# A helical minibinder against a bacterial response regulator

A loop alanine stood out on the target, a bacterial response regulator transcription factor: small as it is, it offered its backbone for hydrogen bonds from both the second and third helices of an 81-residue minibinder.

Target sequence: MKRILIVTQHADNFSKLAMGLSAEKANDIIWVNSVAAARSAAFSLLDLIIIDENLEGRSGLSIAKDMIRVNALAQLALVSELSPEEFHEAAEGLGVLAKLPPHPDEKDAERLLNALMALS

Starting binder sequence: SEFLREILEKLFKYAKRLIITKLKKAKRRKDKEAFKFTKNKLDRLKVLEEYFLEGEFDEEELEKIGRQALKIMMQVIDRHD

In silico complex, binder last:
Amino acid sequence: MKRILIVTQHADNFSKLAMGLSAEKANDIIWVNSVAAARSAAFSLLDLIIIDENLEGRSGLSIAKDMIRVNALAQLALVSELSPEEFHEAAEGLGVLAKLPPHPDEKDAERLLNALMALS
Amino acid sequence: SEFLREILEKLFKYAKRLIITKLKKAKRRKDKEAFKFTKNKLDRLKVLEEYFLEGEFDEEELEKIGRQALKIMMQVIDRHD
């Protein structure tokens, strides 16, 4: 069982991803819609934190840095429209597990779970 | 508190050195999975160290930072056992 935090004010964009993350496994999905709530949830044991591209006027990358300071062990997946090369440069040094498209789907969920298991 | 801070400074130096050694070994052996794992942990340790060096923390906060650094180091050790 994996404990997964999803940080977004647009939960509808993540419904397919969430279905894929829970389809055949007893994974626990926690939803938060503010940076403050994300920080509070990060004190818990988490395997994966998924962060929307923007929240409360802040970029997902900026929020990710805050989350690492609270929980350096949890893996990170970030939504971004940046090209793979631009994302690699912007996320360099943060230990990000994956980039996600704006409307991630069940195939993205499979890719995330496989990547997470490979780092376990 | 100054004592605990000095211990953590030494812990971060040791942990970075150990993880970098493991990273170089994985690269030399062309073990892509071990390299990705170890790089991920090194990145996280460096972010945590930057936070530690830039801030002022009470004893409880320093202990939490130290436990996270130790867990990162142990994960790398266990992966390479």

Nothing here rests on a binding measurement, and every structure and outcome is a prediction. The alanine, target A72, lay in a loop just after the helix bearing K65, I68, R69 and V70, close to another target loop formed by G93, L94 and G95. Each trial was made from, and compared with, the working design, meaning the best one so far.

## Helices 2 and 3 across the target's loops

The first trial, D43L, replaced a helix 2 aspartate that lay against target G93 and G95. The result was a far poorer predicted binder. Leucine touched the same glycines, so the contacts did not explain the loss.

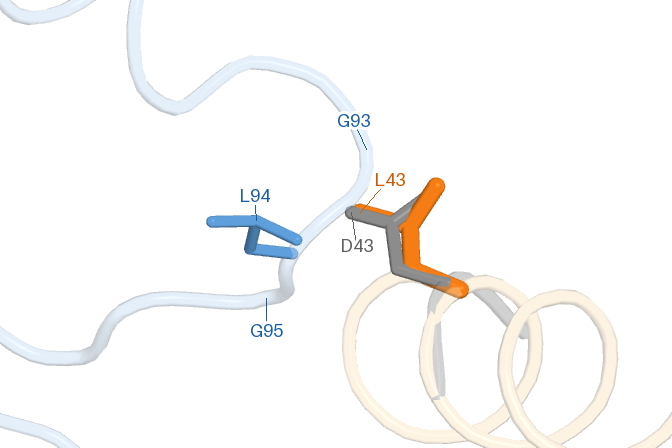
D43L beside target G93, L94 and G95, with the old side chain gray, the new one orange and target residues blue. Only one of the repeated predictions is pictured each time, with dashes for its possible hydrogen bonds; some don't hold up in repeat predictions, and the text doesn't count them.

On helix 3, Q68N shortened a glutamine that hydrogen-bonded to the backbone of target A72. This too was a much poorer predicted binder. Asparagine still touched that alanine but lost the bond, probably because its amide fell one methylene short.

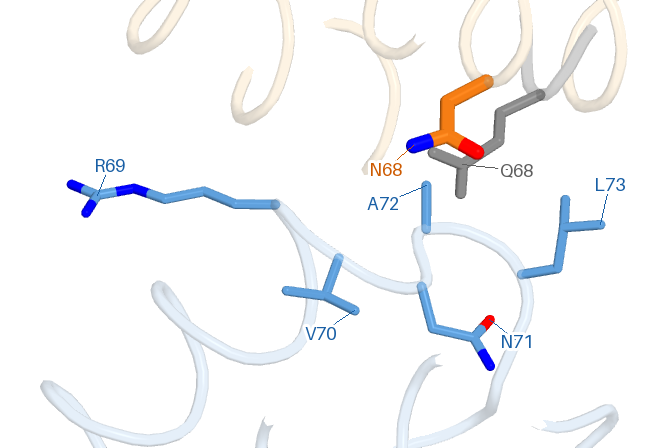
Q68N with the target stretch from R69 to L73.

R44S removed a helix 2 arginine that rested on target I68 and L76 and hydrogen-bonded to the target backbone at A72, A74, L94 and G95. The serine variant was a far poorer predicted binder. It could not be placed reliably on the target, presumably because so short a side chain cannot bridge the loops as arginine did.

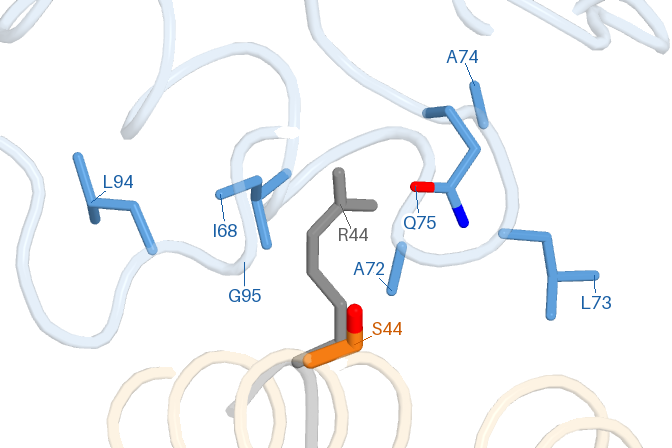
R44S among target I68, A72 to Q75, L94 and G95.

D43N exchanged the acid beside target G93 and G95 for its amide, and made a much poorer predicted binder. No dependable binding mode emerged. Since leucine and asparagine both lack the negative charge, the carboxylate may have mattered, although it formed no salt bridge with the target.

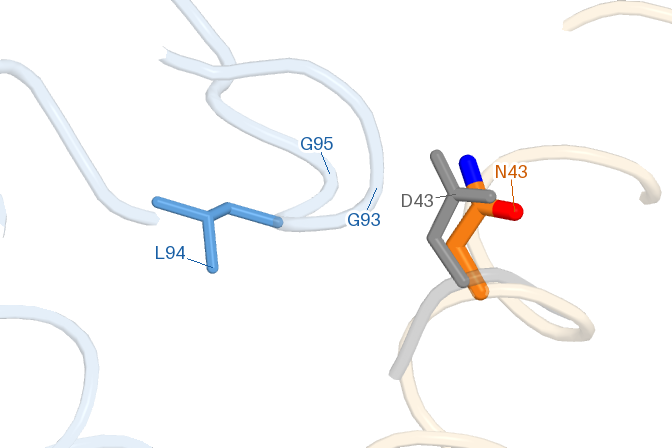
D43N next to target G93, L94 and G95.

Further along helix 2, Y51Q replaced a tyrosine lying against target R69. The variant was a poorer predicted binder. Glutamine kept that contact, while binder L48 came against target A72 and binder K64 bonded to the backbone of target V70. These gains apparently did not make up for the ring, whose flat face suits an arginine neighbour.

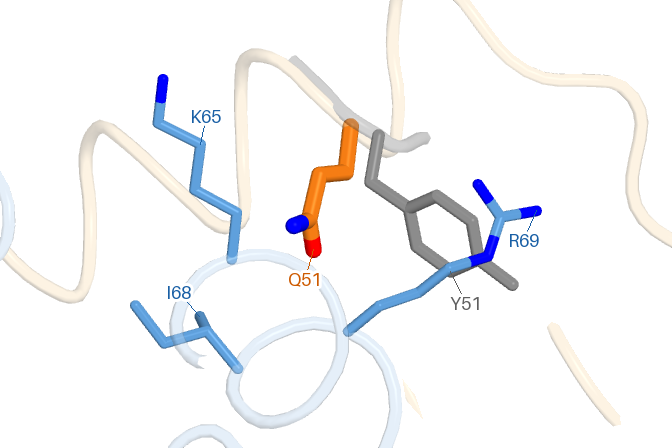
Y51Q facing target K65, I68 and R69.

R44I put a branched hydrocarbon in place of the arginine that linked the target's loops, giving a far poorer predicted binder. Isoleucine touched only target A72. Its side chain cannot donate hydrogen bonds, and hydrophobic contact seemed to be no substitute.

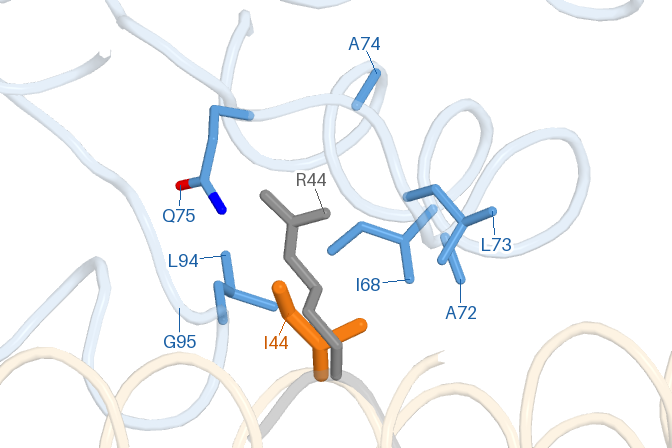
R44I with target I68, A72 to Q75, L94 and G95.

K41N/V47Y changed a lysine that grazed target L73 and Q75, together with a valine seated on target I68 and L94. The pair produced a much poorer predicted binder, with no trustworthy placement. Tyrosine may have been too bulky for the valine's niche, but neither mutation was tested alone.

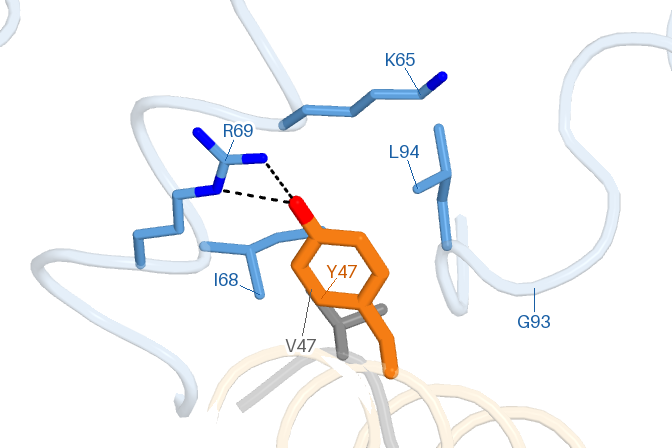
V47Y near target K65, I68, R69, G93 and L94.

## The polar side chains of helix 2

N40Q lengthened an asparagine that hydrogen-bonded to target Q75 and the backbone of target G95. This was a better predicted binder, and it became the working design. Glutamine preserved those bonds and also lay against the glycine. Elsewhere, binder Q68 gained a bond to the backbone of target V70, while binder D43 lost contact with target G95. The extra methylene probably allowed a closer fit with the same amide chemistry.

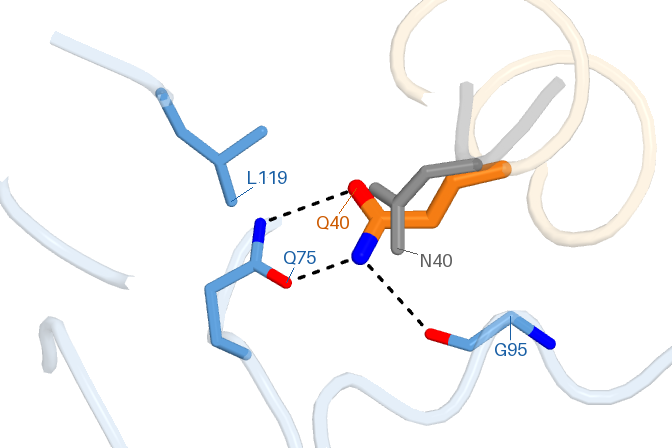
N40Q beside target Q75, G95 and L119.

Next door, K41R altered the lysine that only brushed target L73 and Q75. It yielded a poorer predicted binder. Arginine merely skimmed those residues and target A72, leaving no clear structural reason for the decline.

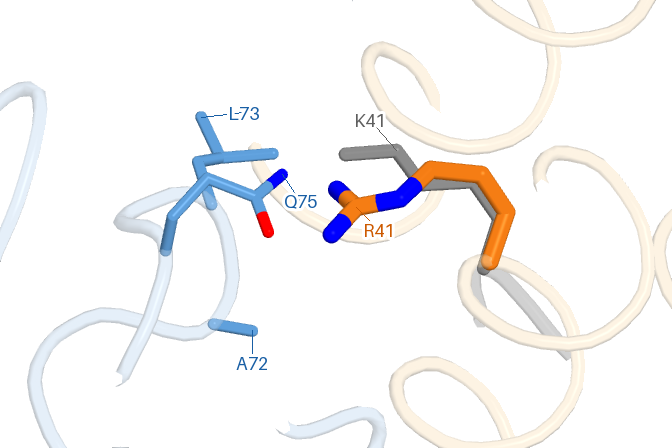
K41R near target A72, L73 and Q75.

E50Q neutralised a glutamate that formed a salt bridge with target K65. A poorer predicted binder resulted. Glutamine found no lasting partner, and binder Q68 lost its bond to target V70, suggesting that the charge pair helped seat the binder as a whole.

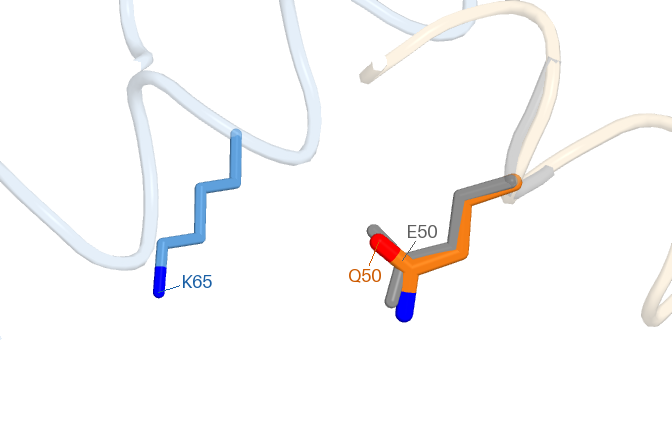
E50Q opposite target K65.

With R44Y, an aromatic ring replaced the arginine that lay on target I68 and L76 and bonded to the loop backbones. The design was a far poorer predicted binder, and its position on the target was uncertain. A rigid ring tipped with a hydroxyl probably could not reproduce the guanidinium's spread of hydrogen-bond donors.

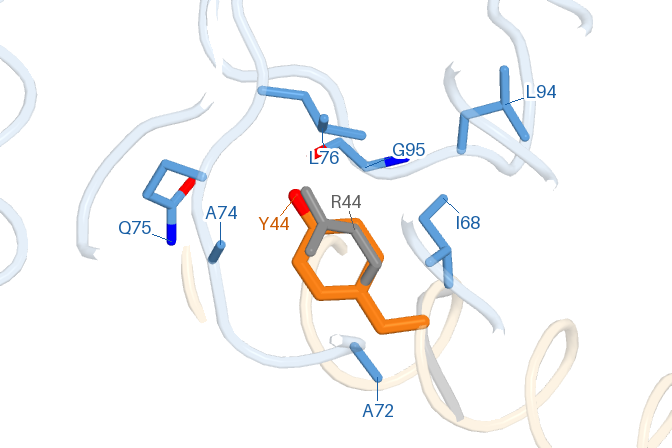
R44Y, overlaid on the working design's pose, with target I68, A72, A74 to L76, L94 and G95.

## Around the target's A72 loop

L48I/Q68E altered a helix 2 leucine that lightly touched target R69 and A72, and the helix 3 glutamine bonded to the backbone of target V70 and A72. Together they made a much poorer predicted binder. Both new residues lay against target A72, and glutamate kept the bond there but not to V70. Binder K64, I72 and Q75 gained contacts with target F43, A72 and L73 respectively, while the salt bridges from binder K39 to target E92 and binder E50 to target K65 disappeared. An acid near backbone carbonyls could have shifted the binder, though L48I may have shared the blame.

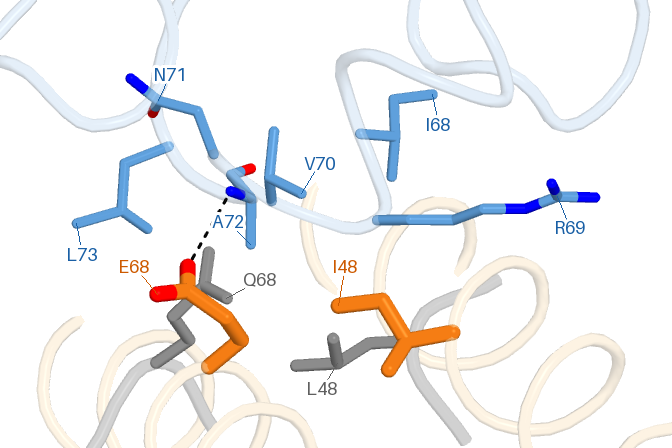
L48I/Q68E along the target stretch from I68 to L73.

R44K retained the positive charge of the arginine spanning the target's loops. The lysine version was a poorer predicted binder, though the drop was milder than with the other replacements here. It bonded to the backbone of target A72 and A74, but gave up the bonds to L94 and G95 and the contacts with I68 and L76. A long cationic donor thus seemed to do part of the job, with the broad guanidinium needed to reach both loops.

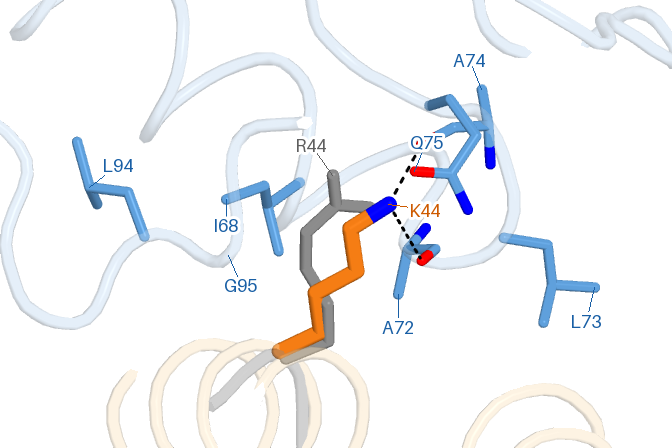
R44K amid target I68, A72 to Q75, L94 and G95.

## The target-facing side of helix 3

K64H replaced a lysine that had no persistent contact with the target. It gave a better predicted binder and joined N40Q in the working design. Histidine settled against target F43 and hydrogen-bonded to the backbone of target V70. Its compact, polar ring probably suited a spot offering both an aromatic neighbour and exposed backbone.

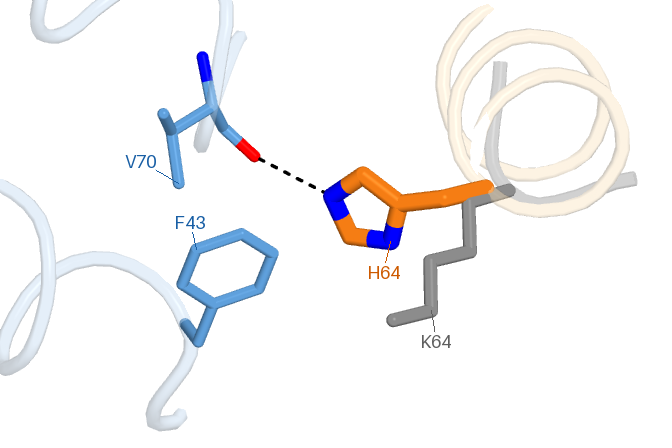
K64H beside target F43 and V70.

I72V/Q75S trimmed a binder isoleucine that grazed target A72 and L73 and a binder glutamine that grazed target L73. The double mutant was a better predicted binder, and both mutations were carried forward. Valine rested on target A72, while serine remained at the fringe of L73. Binder Q68 now lay against target V70, and the salt bridge from binder K39 to target E92 was lost. Smaller side chains may have let helix 3 sit closer, but the credit could not be divided between them.

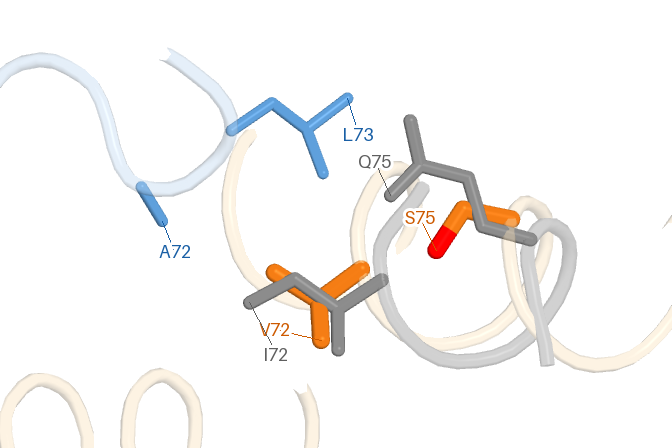
I72V/Q75S facing target A72 and L73.

V72S then swapped the valine resting on target A72 for a small polar residue. This made a far poorer predicted binder. Serine only brushed target L73, and binder Q68 no longer lay against target V70, although binder F37 picked up target L119. The position appeared to need some hydrophobic bulk to meet the alanine's methyl group.

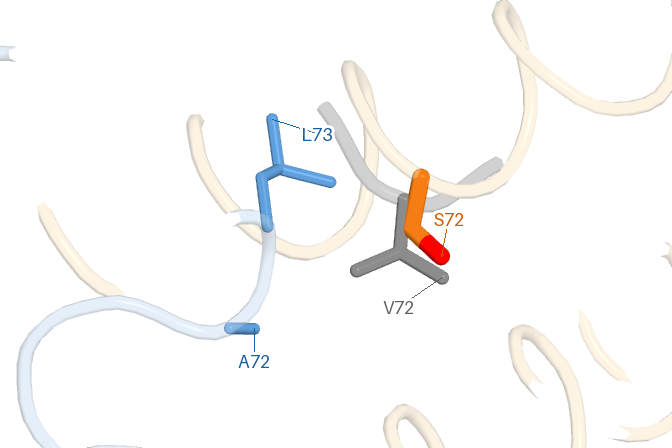
V72S next to target A72 and L73.

Q68G/V72K replaced that same valine along with the glutamine that touched target V70 and bonded to the backbone of target A72. What emerged was a much poorer predicted binder with no reliable docking arrangement. Removing the amide, loosening the helix with glycine or putting charge at a nonpolar contact could each have contributed.

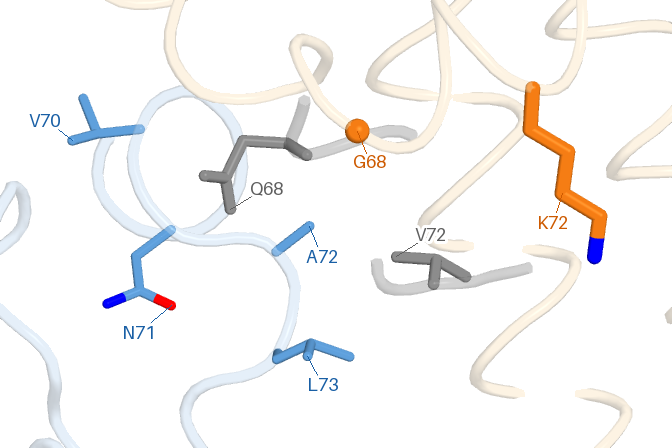
Q68G/V72K, overlaid on the working design's pose, with target V70, N71, A72 and L73.

## The whole interface

The best design carried N40Q/K64H/I72V/Q75S. It was a far better predicted binder than the starting design, and its interface was modelled with confidence.

Final binder sequence: SEFLREILEKLFKYAKRLIITKLKKAKRRKDKEAFKFTKQKLDRLKVLEEYFLEGEFDEEELEHIGRQALKVMMSVIDRHD

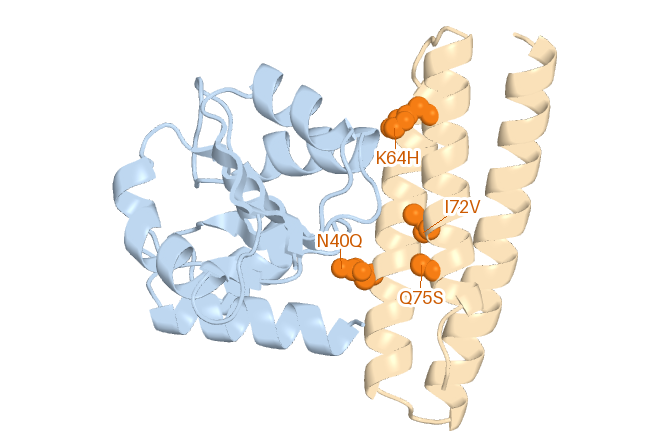
The final complex, with the target pale blue, the binder pale orange and side chains that differ from the start as orange spheres.

The predictions favored a binder that hydrogen-bonded to the target's exposed loop backbone. Arginine at binder position 44 was central, bridging the loops as no tested replacement did. Glutamines at 40 and 68 supported it, and both outperformed the shorter asparagine. Around them, the models preferred aspartate at 43, glutamate at 50 opposite target K65, tyrosine at 51 against target R69, and histidine at 64 by target F43 and V70. Compact hydrophobic residues suited binder positions 47 and 72, although valine at 47, leucine at 48 and serine at 75 were judged only in paired mutations.

The predictions argued against neutralising the acids at binder positions 43 and 50, placing arginine at 41, removing the ring at 51, making 72 polar, and shortening the side chains that reached the target's backbone.